# Mutating a nanobody against a DUF448 domain-containing protein

Target, a DUF448 domain-containing protein from a Clostridiales bacterium: MTGKKVPMRTCIACRACKEKKDLLRIVKTNEGIVPDASGKLSGRGAYVCYDSVCVAKMKKTKALNRAFSCDVPESVYDGIEEAIKSENKS

Starting nanobody, numbered sequentially like the target: QVQLQESGGGLVQPGGSLRLSCAASGLTFPFNRFGWFRQAPGKEREFVAMITALGLRTDYADSVKGRFTISRDNGKNTVYLQMDSLKPEDTAVYYCAAQSVLPKSALPYGLDVSWGQGTQVTVSS

All structures and binding effects described here were predicted from computer-generated models of the interface, and none was measured.

## L27→R/L56→D

The mutations L27→R/L56→D made a far poorer predicted binder than the template (the best design so far, here the starting nanobody). L27 in CDR1 had rested against the target's E31, and L56 in CDR2 against its Y50 and E87. The mutant could not be placed reliably. Aspartate at 56 may have been repelled by E87, although either mutation could have contributed.

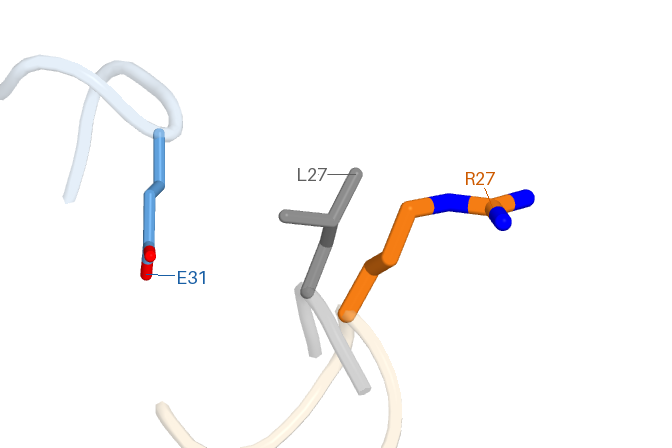
L27→R near target E31, overlaid on the template's pose, with the old side chain gray, the new one orange and the target blue. Throughout, dashed lines are the polar contacts of just the one model drawn; the discussion ignores those that don't recur across predictions.

## L54→F/G55→K

With L54→F/G55→K, predicted affinity decreased sharply. L54 in CDR2 had nestled among target residues L24, P35, A83, I84 and E87, while G55 only grazed E87. No dependable binding mode emerged. An aromatic ring may have been too bulky for the leucine's site, or the loop may have needed glycine's backbone freedom.

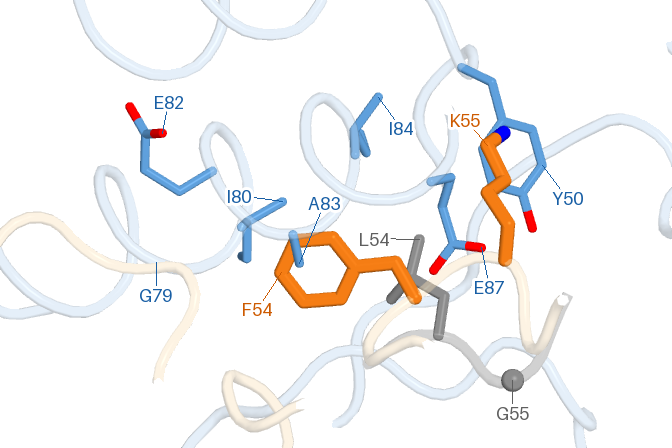
L54→F/G55→K overlaid on the template's pose, near target Y50, A83, I84 and E87.

## L56→K/R57→L/V101→F/P103→T

The design L56→K/R57→L/V101→F/P103→T ranked far worse. In CDR2, it replaced the leucine beside target Y50 and the arginine that hydrogen-bonded to the backbone of target E87 and K89, something a leucine side chain cannot do. In CDR3, V101 had lain against target E82 and A83, with P103 at the fringe. The resulting complex was too uncertain to suggest which change mattered most.

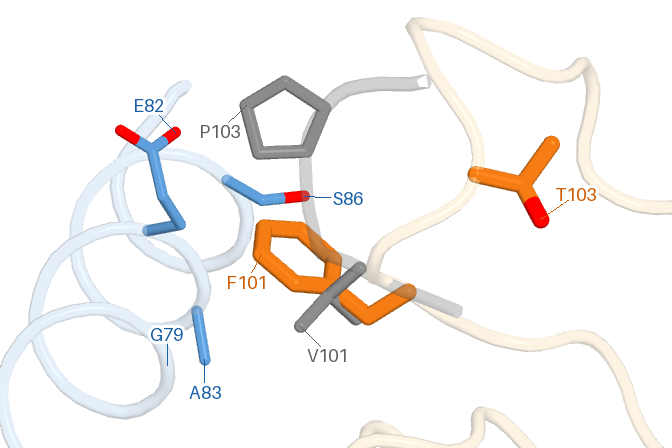
V101→F and P103→T with target G79, E82, A83 and S86.

## L27→A/L54→I

L27→A/L54→I was predicted to impair binding. A27 no longer reached the target's E31. I54 kept the backbone hydrogen bond to target E87 and most of leucine's packing, but lost target I84. Isoleucine branches closer to the backbone than leucine, so it may have filled this site less well despite having the same formula.

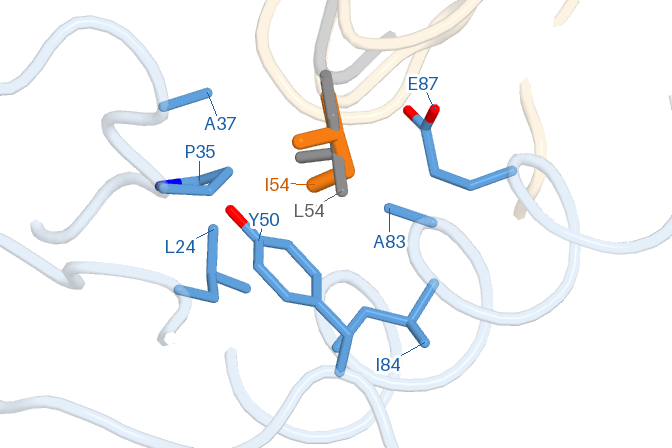
L54→I among target L24, P35, A83, I84 and E87.

## P30→V/V101→W

Predicted affinity fell steeply for P30→V/V101→W. P30 in CDR1 had sat on the target's V34 and P35, and V101 on the helix carrying its E82 and A83. The mutant's position on the target was unresolved. Tryptophan was plausibly too large for the space against that helix, though its effect could not be separated from the change at 30.

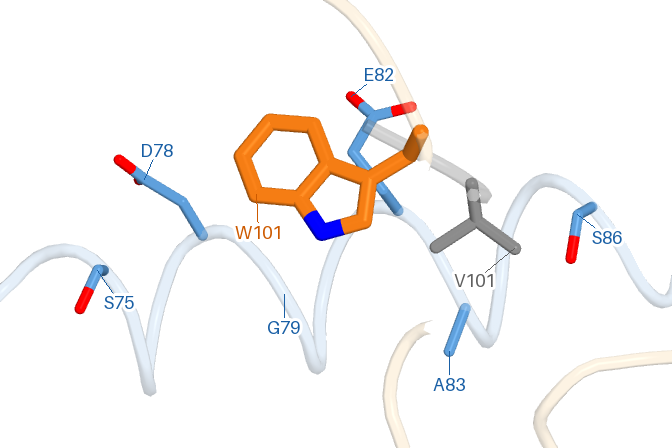
V101→W beside target D78, G79, E82, A83 and S86.

## T52→N/V101→R

T52→N/V101→R gave a much poorer predicted binder, without a credible pose. T52 in CDR2 had both hydrogen-bonded to the target's E87 and packed against it, a pairing that asparagine's different shape might not reproduce. Arginine at 101 offered a charge complementary to target E82, but put a long, flexible chain where a compact one had fitted.

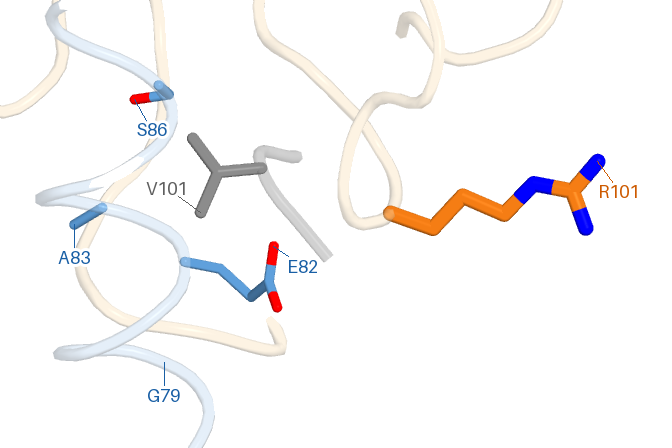
V101→R overlaid on the template's pose, near target G79, E82, A83 and S86.

## F31→S/R33→Y

The CDR1 pair F31→S/R33→Y ranked far below the template, and its placement was unreliable. F31 had covered the target's P35, G79 and I80, a nonpolar patch that a small, polar serine would probably leave exposed. Replacing R33 removed a positive charge close to the target's K89, but any relief from repulsion did not rescue the design.

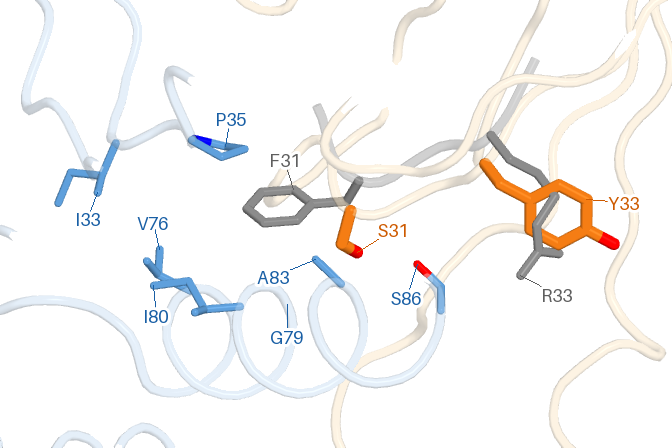
F31→S/R33→Y with target P35, G79, I80, A83 and S86.

## R33→G/T52→S

R33→G/T52→S was predicted to impair binding severely. G33 made no lasting contact with the target. S52 retained the hydrogen bond to target E87 but, lacking threonine's methyl group, stopped packing against it. That loss may have mattered, as may the extra flexibility that glycine brought to CDR1.

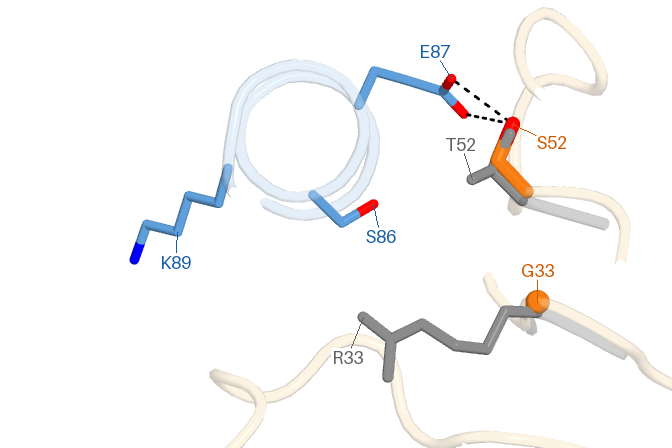
R33→G/T52→S near target S86, E87 and K89.

## P30→K/F31→W/L54→F/R57→K

For P30→K/F31→W/L54→F/R57→K, predicted affinity decreased greatly, and no trustworthy complex formed in the model. Both F31 and L54, which flanked the target's P35, were enlarged, and a charge replaced the proline beside target V34. Lysine at 57 kept arginine's charge but had fewer hydrogen-bond donors for the target backbone. Crowding was one possible explanation among several.

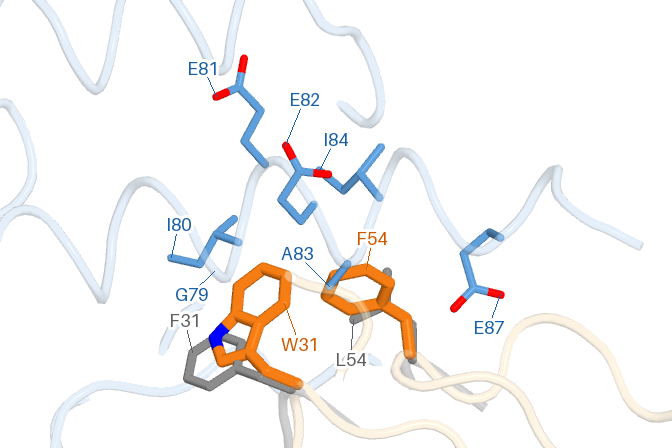
F31→W and L54→F overlaid on the template's pose, near target G79, I80, A83, I84 and E87.

## L56→F/Y109→G

L56→F/Y109→G was a better predicted binder and became the template. F56 kept the contacts with target Y50 and E87, reached target A37, and formed a backbone hydrogen bond to E87. Elsewhere, F31 gained target V76 and R33 hydrogen-bonded to target S86, while L27 left target E31.

Position 109 in CDR3 had no persistent target contact before or after. The gain could have come from broader packing at 56 or from an indirect effect of glycine on the loop.

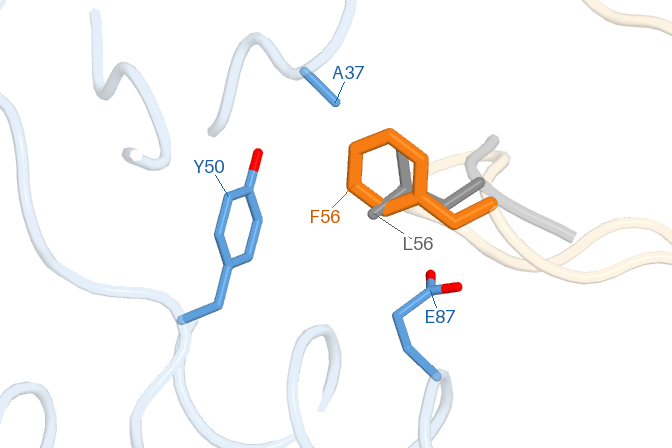
L56→F with target A37, Y50 and E87.

## P103→V/P108→R

P103→V/P108→R was predicted to improve binding, and both CDR3 mutations were carried forward. P103 had by then been touching target S75 and D78, whereas neither new residue engaged the target steadily. The neighboring L102 picked up D78. Removing two prolines may have let the loop settle differently, but the contacts alone did not explain the gain.

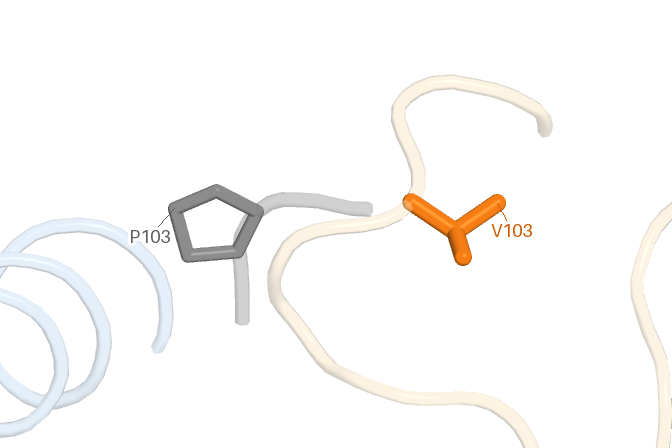
P103→V, with the earlier binder overlaid on the new pose and no target residue close enough to be drawn.

## L54→I/R57→E

The design L54→I/R57→E ranked far worse and had no well-defined binding mode. In the template, L54 filled its nonpolar site, while R57 lay against target E87 and hydrogen-bonded to the backbone of target S86. Glutamate could not donate that bond and would probably be repelled by E87. It also came paired with the β-branched isoleucine, which may again have fitted poorly.

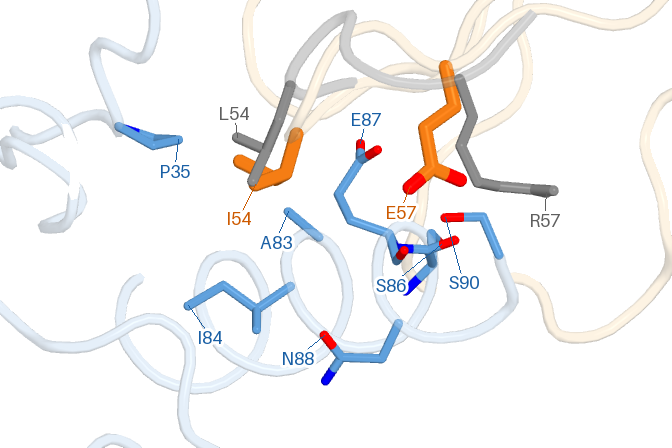
L54→I/R57→E overlaid on the template's pose, near target P35, A83, I84, S86 and E87.

## F31→W/L54→T/F56→Y/L102→S

F31→W/L54→T/F56→Y/L102→S lowered predicted affinity by a wide margin. W31 lost target V34 and V76. T54 hydrogen-bonded to target E87 but gave up target P35, A37, A83 and I84. Y56 held only target Y50, and S102 lost target D78.

The binder's P30 also slipped off target P35, and R57 lost its hydrogen bonds. A new bond from the binder's N74 to the backbone of P35 apparently could not offset so much lost packing.

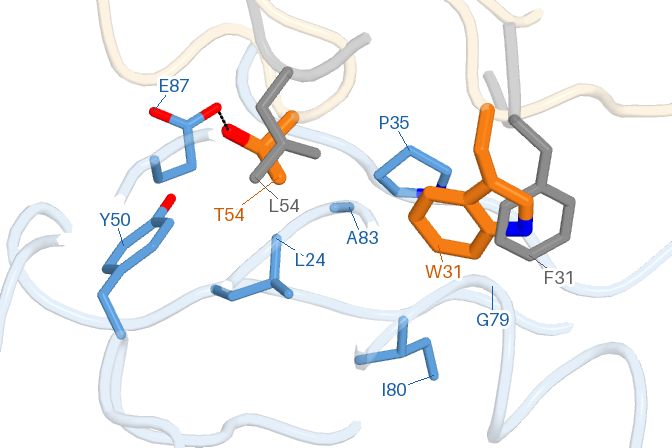
F31→W and L54→T with target L24, P35, G79, I80, A83 and E87.

## T28→V/P30→A/R33→E/F56→L

T28→V/P30→A/R33→E/F56→L ranked better and became the template. The contacts of the mutated residues scarcely changed: V28 still brushed target V34, A30 lay on target V34 and P35, and E33 kept the hydrogen bond to target S86. The restored L56 touched target A37, Y50 and E87, so an aromatic ring was not needed there.

R57 gained a hydrogen bond to the backbone of target K89, while F31 lost V34. Reversing the charge at 33, which had started out near K89, may have helped, but no design tested this alone.

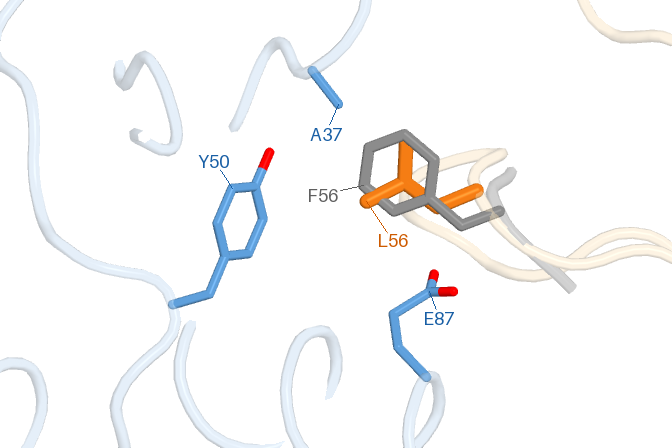
F56→L with target A37, Y50 and E87.

## F31→P/G55→N

F31→P/G55→N was predicted to impair binding greatly, leaving the nanobody's placement in doubt. F31 had spanned the target's P35, V76, G79 and I80. Proline probably could not cover that surface and would also constrain the CDR1 backbone. G55 had hardly any contact to lose, so any cost there more likely involved CDR2 shape or crowding.

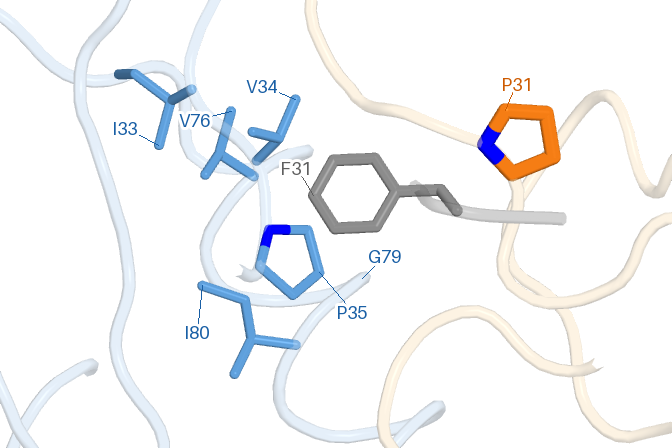
F31→P near target V34, P35, V76, G79 and I80.

## F31→L/L54→I/L56→F/L102→I

The hydrophobic exchanges F31→L/L54→I/L56→F/L102→I produced a far poorer predicted binder. L31 touched target V34 and P35 but lost V76, G79 and I80. I54 lost target P35 and Y50, F56 packed only against Y50, and I102 moved from target D78 and E82 to S75.

The binder's K104 gained a salt bridge to target E82, while E33 lost its bond to target S86. Preserving hydrophobicity evidently was not enough when the side-chain shapes changed.

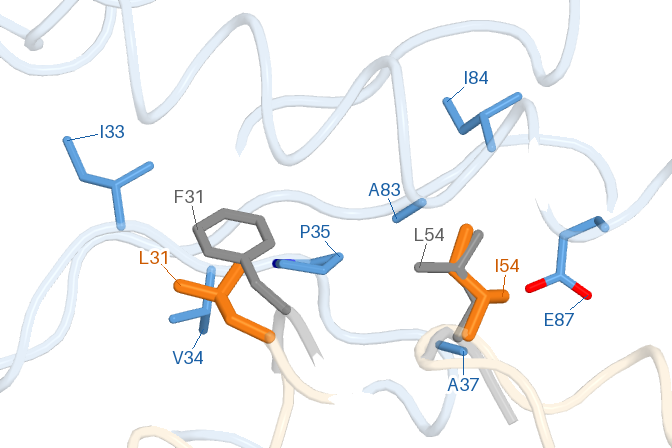
F31→L and L54→I with target V34, P35, A83, I84 and E87.

## A53→P/L54→N

Predicted affinity dropped heavily with A53→P/L54→N, and the model found no convincing pose. A53 had only skimmed the target's A83 and E87, but proline there may have distorted CDR2. Asparagine at 54 resembled leucine in outline while presenting a polar amide to target L24, P35 and I84, which are poorly suited to hydrogen-bonding with it.

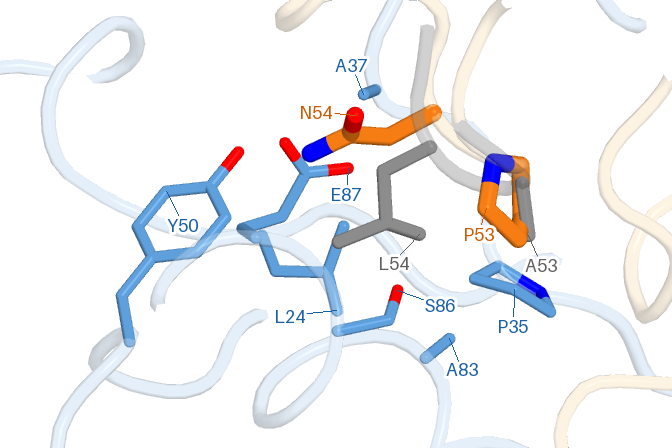
A53→P/L54→N overlaid on the template's pose, near target L24, P35, A83 and E87.

## L56→R/V101→I

L56→R/V101→I ranked much worse. R56 stayed against target Y50 and made a backbone hydrogen bond to target E87, but formed no salt bridge and stopped packing on A37 and E87. I101 kept target E82 and A83 but lost G79. R57 gained packing on target K89, and F31 lost target V76. The longer side chains may have unseated the interface, even with just one added carbon at 101.

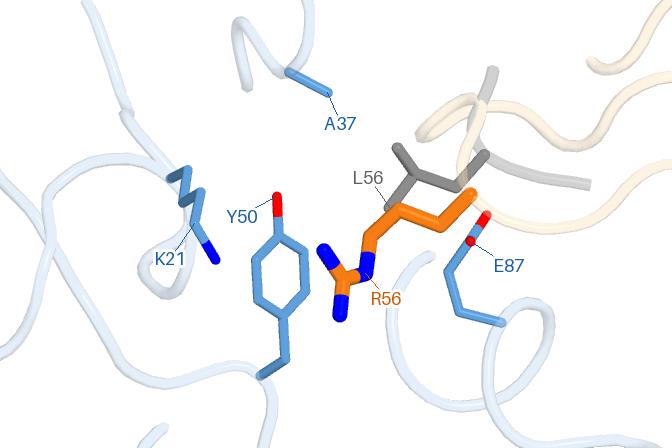
L56→R with target K21, A37, Y50 and E87.

## L56→M/V101→K

L56→M/V101→K was a much poorer predicted binder. M56 retained target Y50 and E87 but lost A37. K101 hydrogen-bonded to target S86, yet lost target G79 and made no salt bridge to E82. Meanwhile E33 lost its own bond to S86 and L102 left E82, although F31 regained target V34. Lysine appeared to displace existing contacts more than add to them.

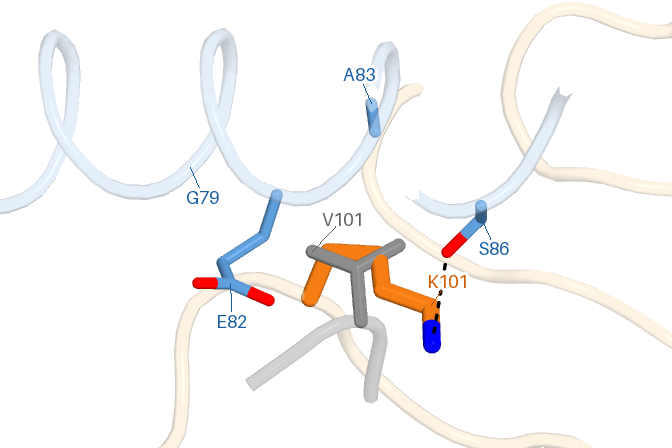
V101→K with target G79, E82, A83 and S86.

## The final design

The best design was the template established by T28→V/P30→A/R33→E/F56→L. It ranked far better than the starting nanobody and had a confidently predicted interface. Its net mutations were T28→V/P30→A/R33→E/P103→V/P108→R/Y109→G, with position 56 back at leucine.

Final sequence: QVQLQESGGGLVQPGGSLRLSCAASGLVFAFNEFGWFRQAPGKEREFVAMITALGLRTDYADSVKGRFTISRDNGKNTVYLQMDSLKPEDTAVYYCAAQSVLVKSALRGGLDVSWGQGTQVTVSS

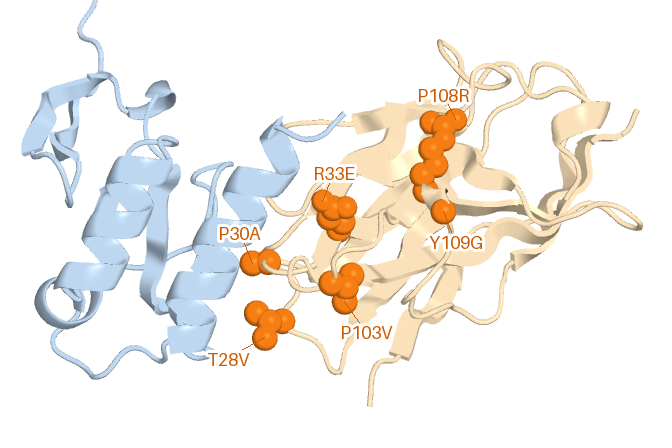
The final complex, with the target pale blue, the binder pale orange and side chains that differ from the start shown as orange spheres.

## What this target wants from a binder

The predictions favored two closely fitted hydrophobic anchors: leucine at binder position 54, among target L24, P35, Y50, A83, I84 and E87, and phenylalanine at 31, over target P35, V76, G79 and I80. Compact V101 suited the target helix at G79, E82 and A83, with L102 alongside on D78 and E82. Leucine or phenylalanine at 56 could cover target A37, Y50 and E87, and alanine or proline at 30 could sit on target V34 and P35.

Around this core, the models favored T52 hydrogen-bonding to target E87, R57 bonding to the target backbone at S86 and K89, and E33 bonding to S86. The gains came with changes at the margins and in CDR3 residues that made little direct contact.

The predictions argued against changing the size or branching at 31, 54 and 101, placing a charge at 56 or 101, and replacing T52, G55 or R57. Because every design combined mutations, these preferences were inferred from recurring patterns, with the most support for keeping F31, L54 and V101.